Engineer: The target is a bacterial ribonuclease, with this sequence: MLAIEDKTRRAGFNLVIGVDEAGRGPLAGPVVAAAVALRRADFSVPVRDSKKLSHAQREEAFHEIYKRSYVGVGIISENVIDQNNILQATFFAMHNAVVNLIAWLSPVMTSQKNFAKTVCLLIDGNCFRSDLPYHYKTIIKGDERVLSIMCASVVAKVVRDRILNIYHRVYPGYGFNRHKGYATEGHKEAIRRLGPSLIQRRSFQCQL

The starting minibinder is: MKKVEKKLFLAKFLLYLMAKYHKPEEEVEKDVEELAEKYAKKNGEELDEFAKKNYKEADKLIYKMVNDPEVKKKFKR

Here is the predicted structure of the unmutated complex.
């Protein structure tokens, strides 16, 4: 269902970008945001209820989203989270995801006079702050209501999970391939045994 | 610990390259160390020292590295 995207286009916005993040809660690793602008909406797999998708289904959805959309990704590390806070780091990730998406667009399109006025961001949640020159709307539970935000949710989740799998190869003793940095008992046990990893969010408190 | 610091730095560079250029790990991983080494040499440093110095606050640096013209030329297509 494209009701919110279609309403936004009718209001004069030629480029409608859904934005969502993954990884605000974990004790370790980055927060990741994705930006998705649909070129086609005829997905052969459901992107709704992405949390209920199997790994294989989520990977299939990920590939279809890239085929049918302009996509951008923004990664903000645990160090930047610690230097700021998780909320500001999430906004930085979203900013970078949008910039990354825009960089994939045709120069003919982006060099148009008033290009920025034709762009609207649909941001999951209730707040957003950025220096980007684009209009935006925050959409509470947007990952349940807006197709482009649902797609962004899938992309952010897949990318972040892949990041933590790579970190598992650097830190095989912590279990990052399983818990993805979340405060599971397995992760807490690893912290008690080995101490905090170099990718742990030092500003986050964890009762061990 | 030198190995872990370099591995962490290269892992972050790999991740940002994959994200920036929409590339799977296997297309990027083989080039990561060479590109990082070239960039470190532009700054008059060996990769091991460069990585150790920068691995904690790598984000801004790696953002510059993935936008380097030689990197763009390699992965844009």

Analyst: All the structures and outcomes here are computed by a model rather than measured.

Engineer: What does L8E do, in the binder's first helix?

Analyst: It is predicted to be harmful. L8 rests against the target's Y167 and L198, whereas glutamate leaves both and hydrogen-bonds to the target's Y171. A polar bond seems poor compensation for lost hydrophobic packing.

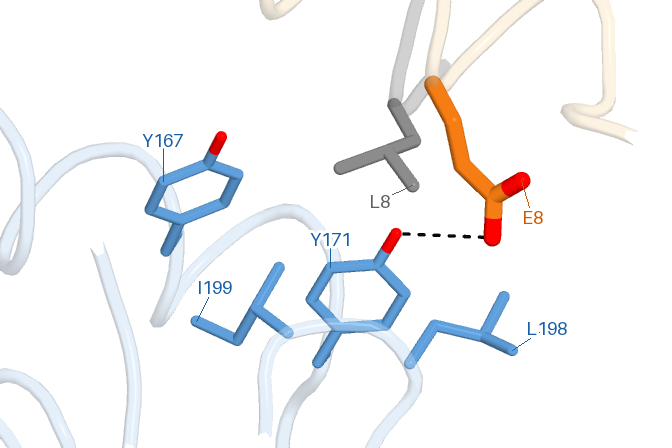
L8E beside target Y167, Y171, L198 and I199, with the old side chain gray, the new one orange and target residues blue. Each close-up shows one of several predicted models, with close polar atoms joined by dashes; only those that persist from model to model count as bonds in the text.

Engineer: And L8W at the same position?

Analyst: This mutant is inferior by the score. Tryptophan keeps the target's L198 but loses Y167, so shape probably matters here as well as hydrophobicity.

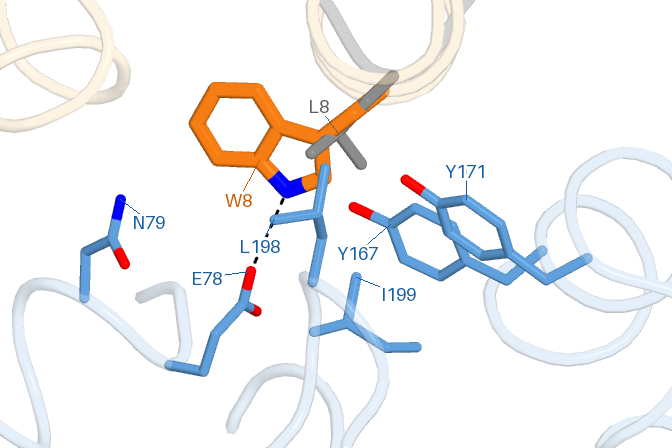
L8W with target E78, N79, Y167, Y171, L198 and I199.

Engineer: What about K12T, one helical turn along?

Analyst: It is computed to be unfavorable. K12 forms a salt bridge with the target's E78, which the short, neutral threonine trades for a hydrogen bond to Y167. Binder L15 also loses touch with that tyrosine. The site appears to prefer a long, positive side chain.

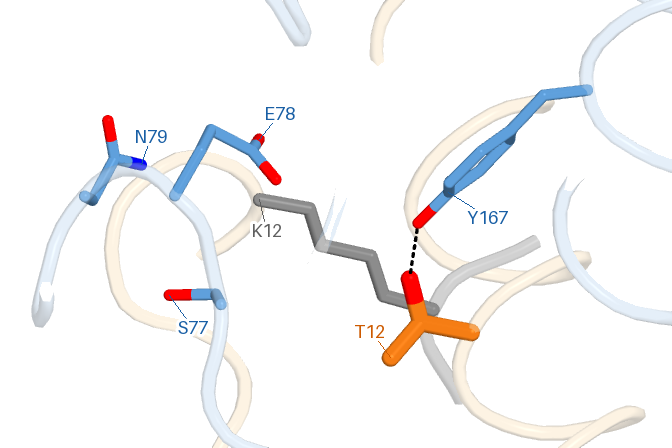
K12T with target S77, E78, N79 and Y167.

Engineer: How does E29K fare, in the second helix?

Analyst: The charge reversal is predicted to be harmless, with no real gain, so the baseline stays. Neither residue makes lasting contact with the target, which may explain the indifference.

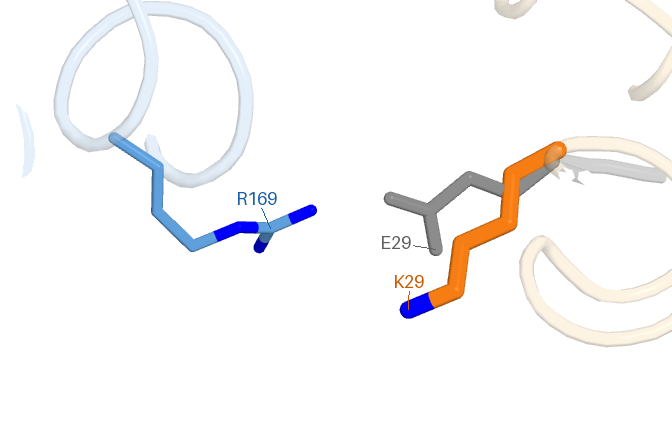
E29K with target R169.

Engineer: Back in the first helix, what comes of L14W?

Analyst: The substitution is predicted to be harmful. Leucine lies against the target's I166, and tryptophan extends that contact to R169. However, binder E25 loses its contact with I166, and binder A19 with I75. The large ring may disturb how its neighbors sit.

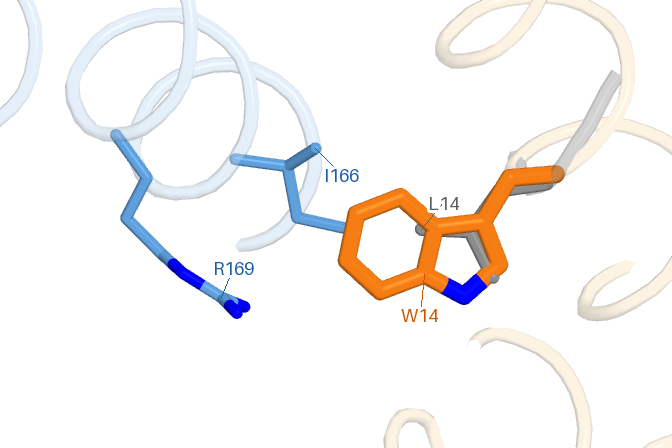
L14W with target I166 and R169.

Engineer: And L14F?

Analyst: By the score, it is inferior to the baseline. Phenylalanine still meets the target's I166, but the same E25 and A19 contacts disappear, suggesting that aromatic bulk fits poorly here.

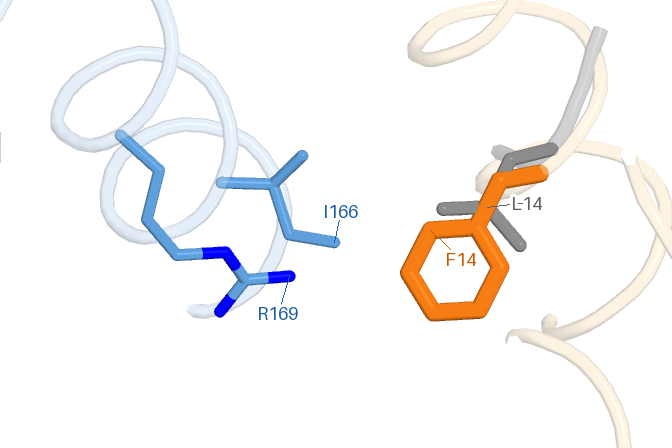
L14F with target I166 and R169.

Engineer: What happens with A19G, later in that helix?

Analyst: It is computed to be unfavorable. Alanine's methyl group sits against V73 and I75 on a target strand, while glycine only grazes V73. Glycine also tends to destabilize helices, which could add to the cost.

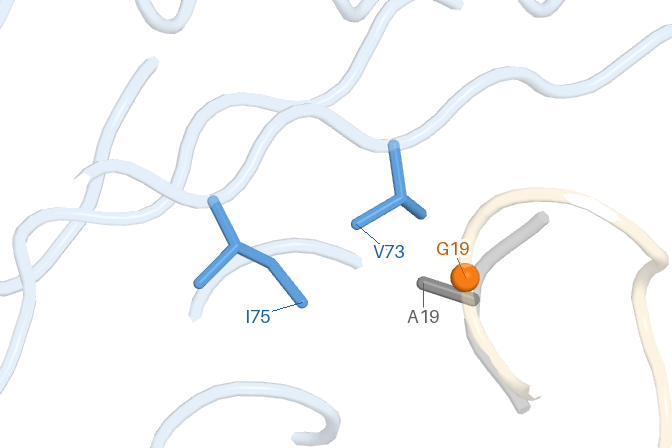
A19G with target V73 and I75.

Engineer: What about H22R, in the loop that follows?

Analyst: This one is predicted to be helpful and becomes the baseline. Arginine keeps histidine's contact with the target's Y66 and W104, though it gives up hydrogen bonds to W104 and the V71 backbone. Its flat, charged tip may suit those aromatic rings. Elsewhere, binder E5 gains contact with target L198, and binder L8 with I199, so the benefit may not be purely local.

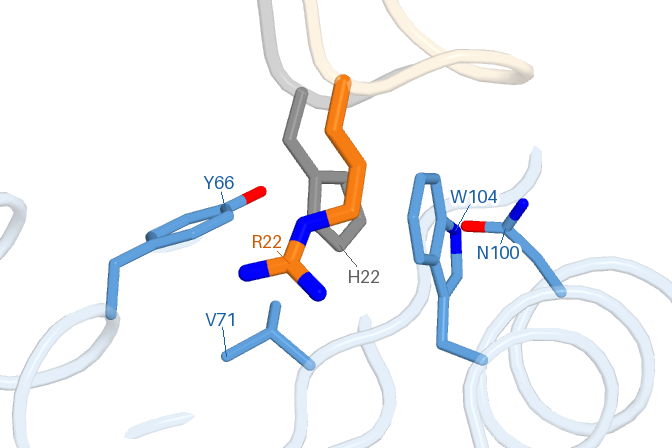
H22R with target Y66, V71, N100 and W104.

Engineer: How does K20Q compare with that baseline?

Analyst: It is inferior by the score. Lysine and glutamine both merely brush the target's N100 and W104, so local contacts offer little explanation. Farther away, binder V4 and E5 lose the target's L198.

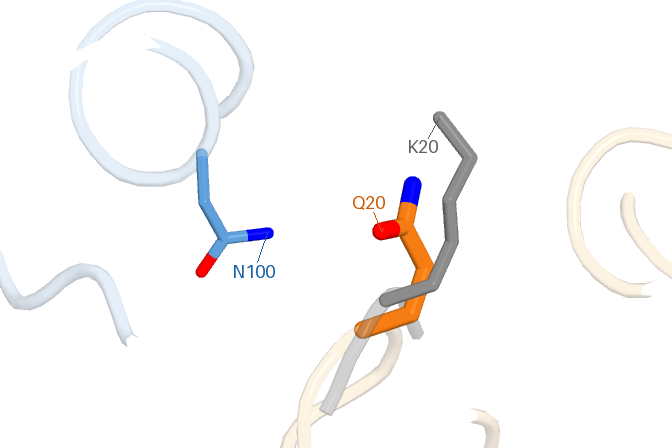
K20Q with target N100.

Engineer: And Y21L, next door?

Analyst: That is predicted to be very harmful. Tyrosine only skims the target's W104, and leucine has no persistent contact. So small a change doesn't explain so large a drop, though the ring might support the binder's own fold.

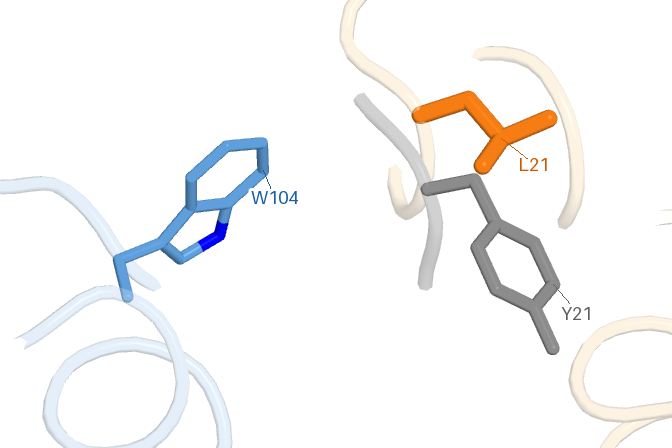
Y21L with target W104.

Engineer: What does E25A do in the second helix?

Analyst: It is computed to be strongly unfavorable. Glutamate lies against the target's I166 and forms a salt bridge with R169, and alanine does neither. Both reach and negative charge probably count, though this mutant cannot separate them.

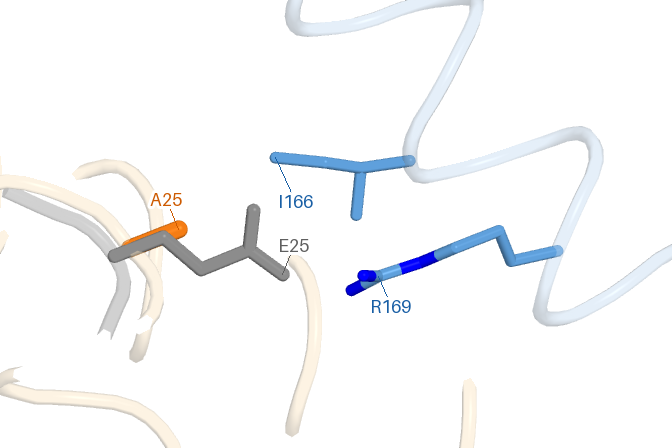
E25A with target I166 and R169.

Engineer: What about L15F, in the first helix?

Analyst: The mutant is superior by the score, so F15 joins R22 in the baseline. Leucine touches the target's I163 and Y167, and phenylalanine keeps both while reaching I75. The ring seems to fill this hydrophobic patch better, although binder V4 and E5 slip off target L198.

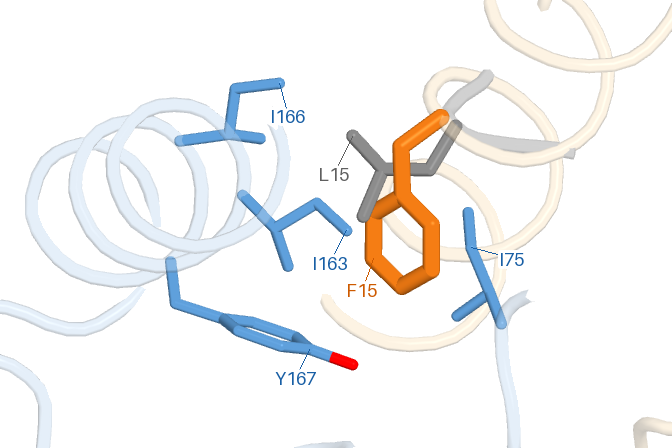
L15F with target I75, I163, I166 and Y167.

Engineer: And E57R, in the loop before the fourth helix?

Analyst: It is computed to be neutral and is not kept. Glutamate has only glancing contact with the target's N79 and Q83, and arginine with N79, so there is apparently little at stake.

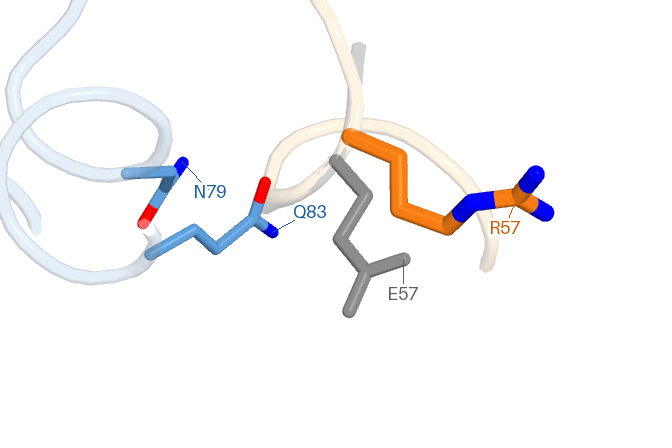
E57R with target N79 and Q83.

Engineer: How does A11G fare in the first helix?

Analyst: By the score it is far inferior. Alanine nestles against the target's Y167, whereas glycine loses it and just grazes I166. Binder E25 also comes away from I166. A gap at the interface and a floppier helix could both contribute.

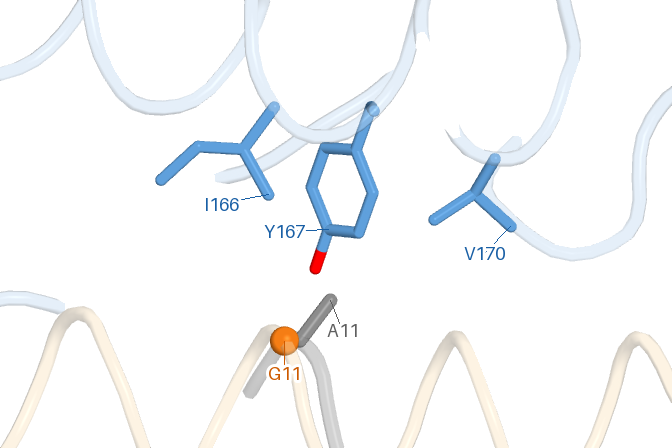
A11G with target I166, Y167 and V170.

Engineer: What comes of L14I?

Analyst: It is computed to be favorable and enters the baseline. Isoleucine touches the target's I166 more lightly than leucine does, while binder V4 and E5 regain L198 and some hydrogen bonds elsewhere disappear. Taken with the aromatic mutants, made on an earlier baseline, this suggests that a compact side chain lets the helix settle better.

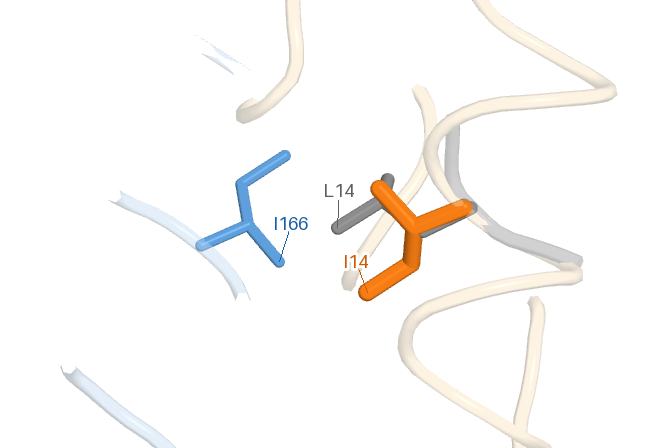
L14I with target I166.

Engineer: And L8K?

Analyst: It is predicted to be severely harmful. L8 now sits among the target's Y167, Y171, L198 and I199. Lysine keeps I199, forms a salt bridge with E78 and hydrogen-bonds to the L198 backbone, but leaves both tyrosines. Like glutamate and tryptophan, it loses Y167, suggesting that leucine's snug nonpolar fit is what matters.

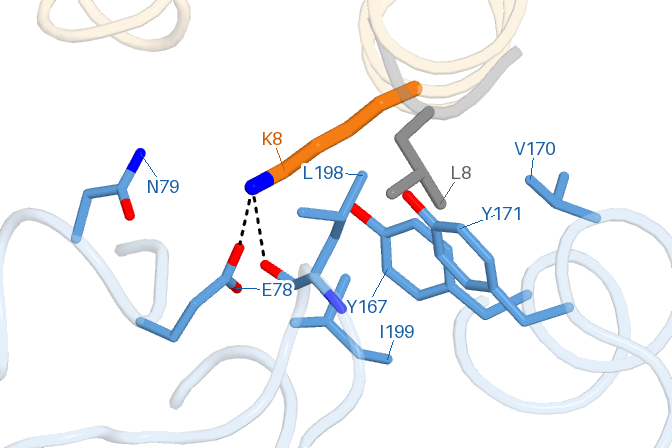
L8K with target E78, N79, Y167, V170, Y171, L198 and I199.

Engineer: Which design is best overall?

Analyst: The one carrying H22R, L15F and L14I. It is far superior to the start by the score, and its interface is predicted with confidence. Its sequence is: MKKVEKKLFLAKFIFYLMAKYRKPEEEVEKDVEELAEKYAKKNGEELDEFAKKNYKEADKLIYKMVNDPEVKKKFKR

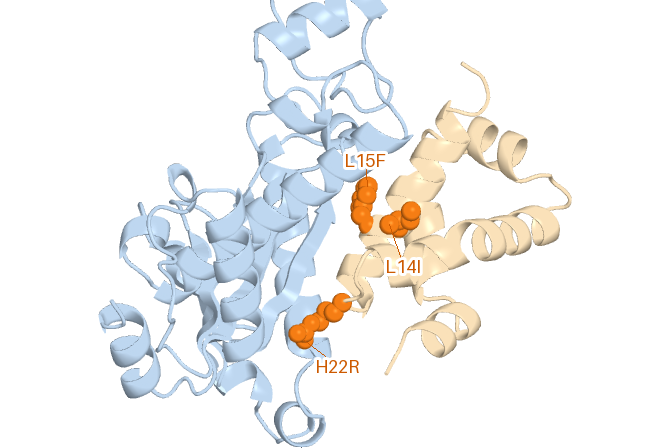
The final complex, with the target pale blue, the binder pale orange and side chains that differ from the start as orange spheres.

Engineer: So what does this target want from a binder?

Analyst: The predictions favor a helix with a well-fitted nonpolar face. On the binder, that means leucine at 8 against the target's Y167, Y171, L198 and I199, and phenylalanine at 15 across its I75, I163 and Y167. Alanines at 11 and 19 meet the target's Y167 and V73, and isoleucine is preferred at 14, beside its I166.

Around that face, they favor binder K12 paired with target E78, binder E25 paired with target R169, and binder R22 against target Y66 and W104. Binder K20 and Y21 are worth keeping despite their scant contact, while positions 29 and 57 tolerate the charge reversals tried.

They disfavor charge or a bulky ring at binder position 8, aromatics at 14, glycine at 11 or 19, and giving up the salt bridges at 12 and 25.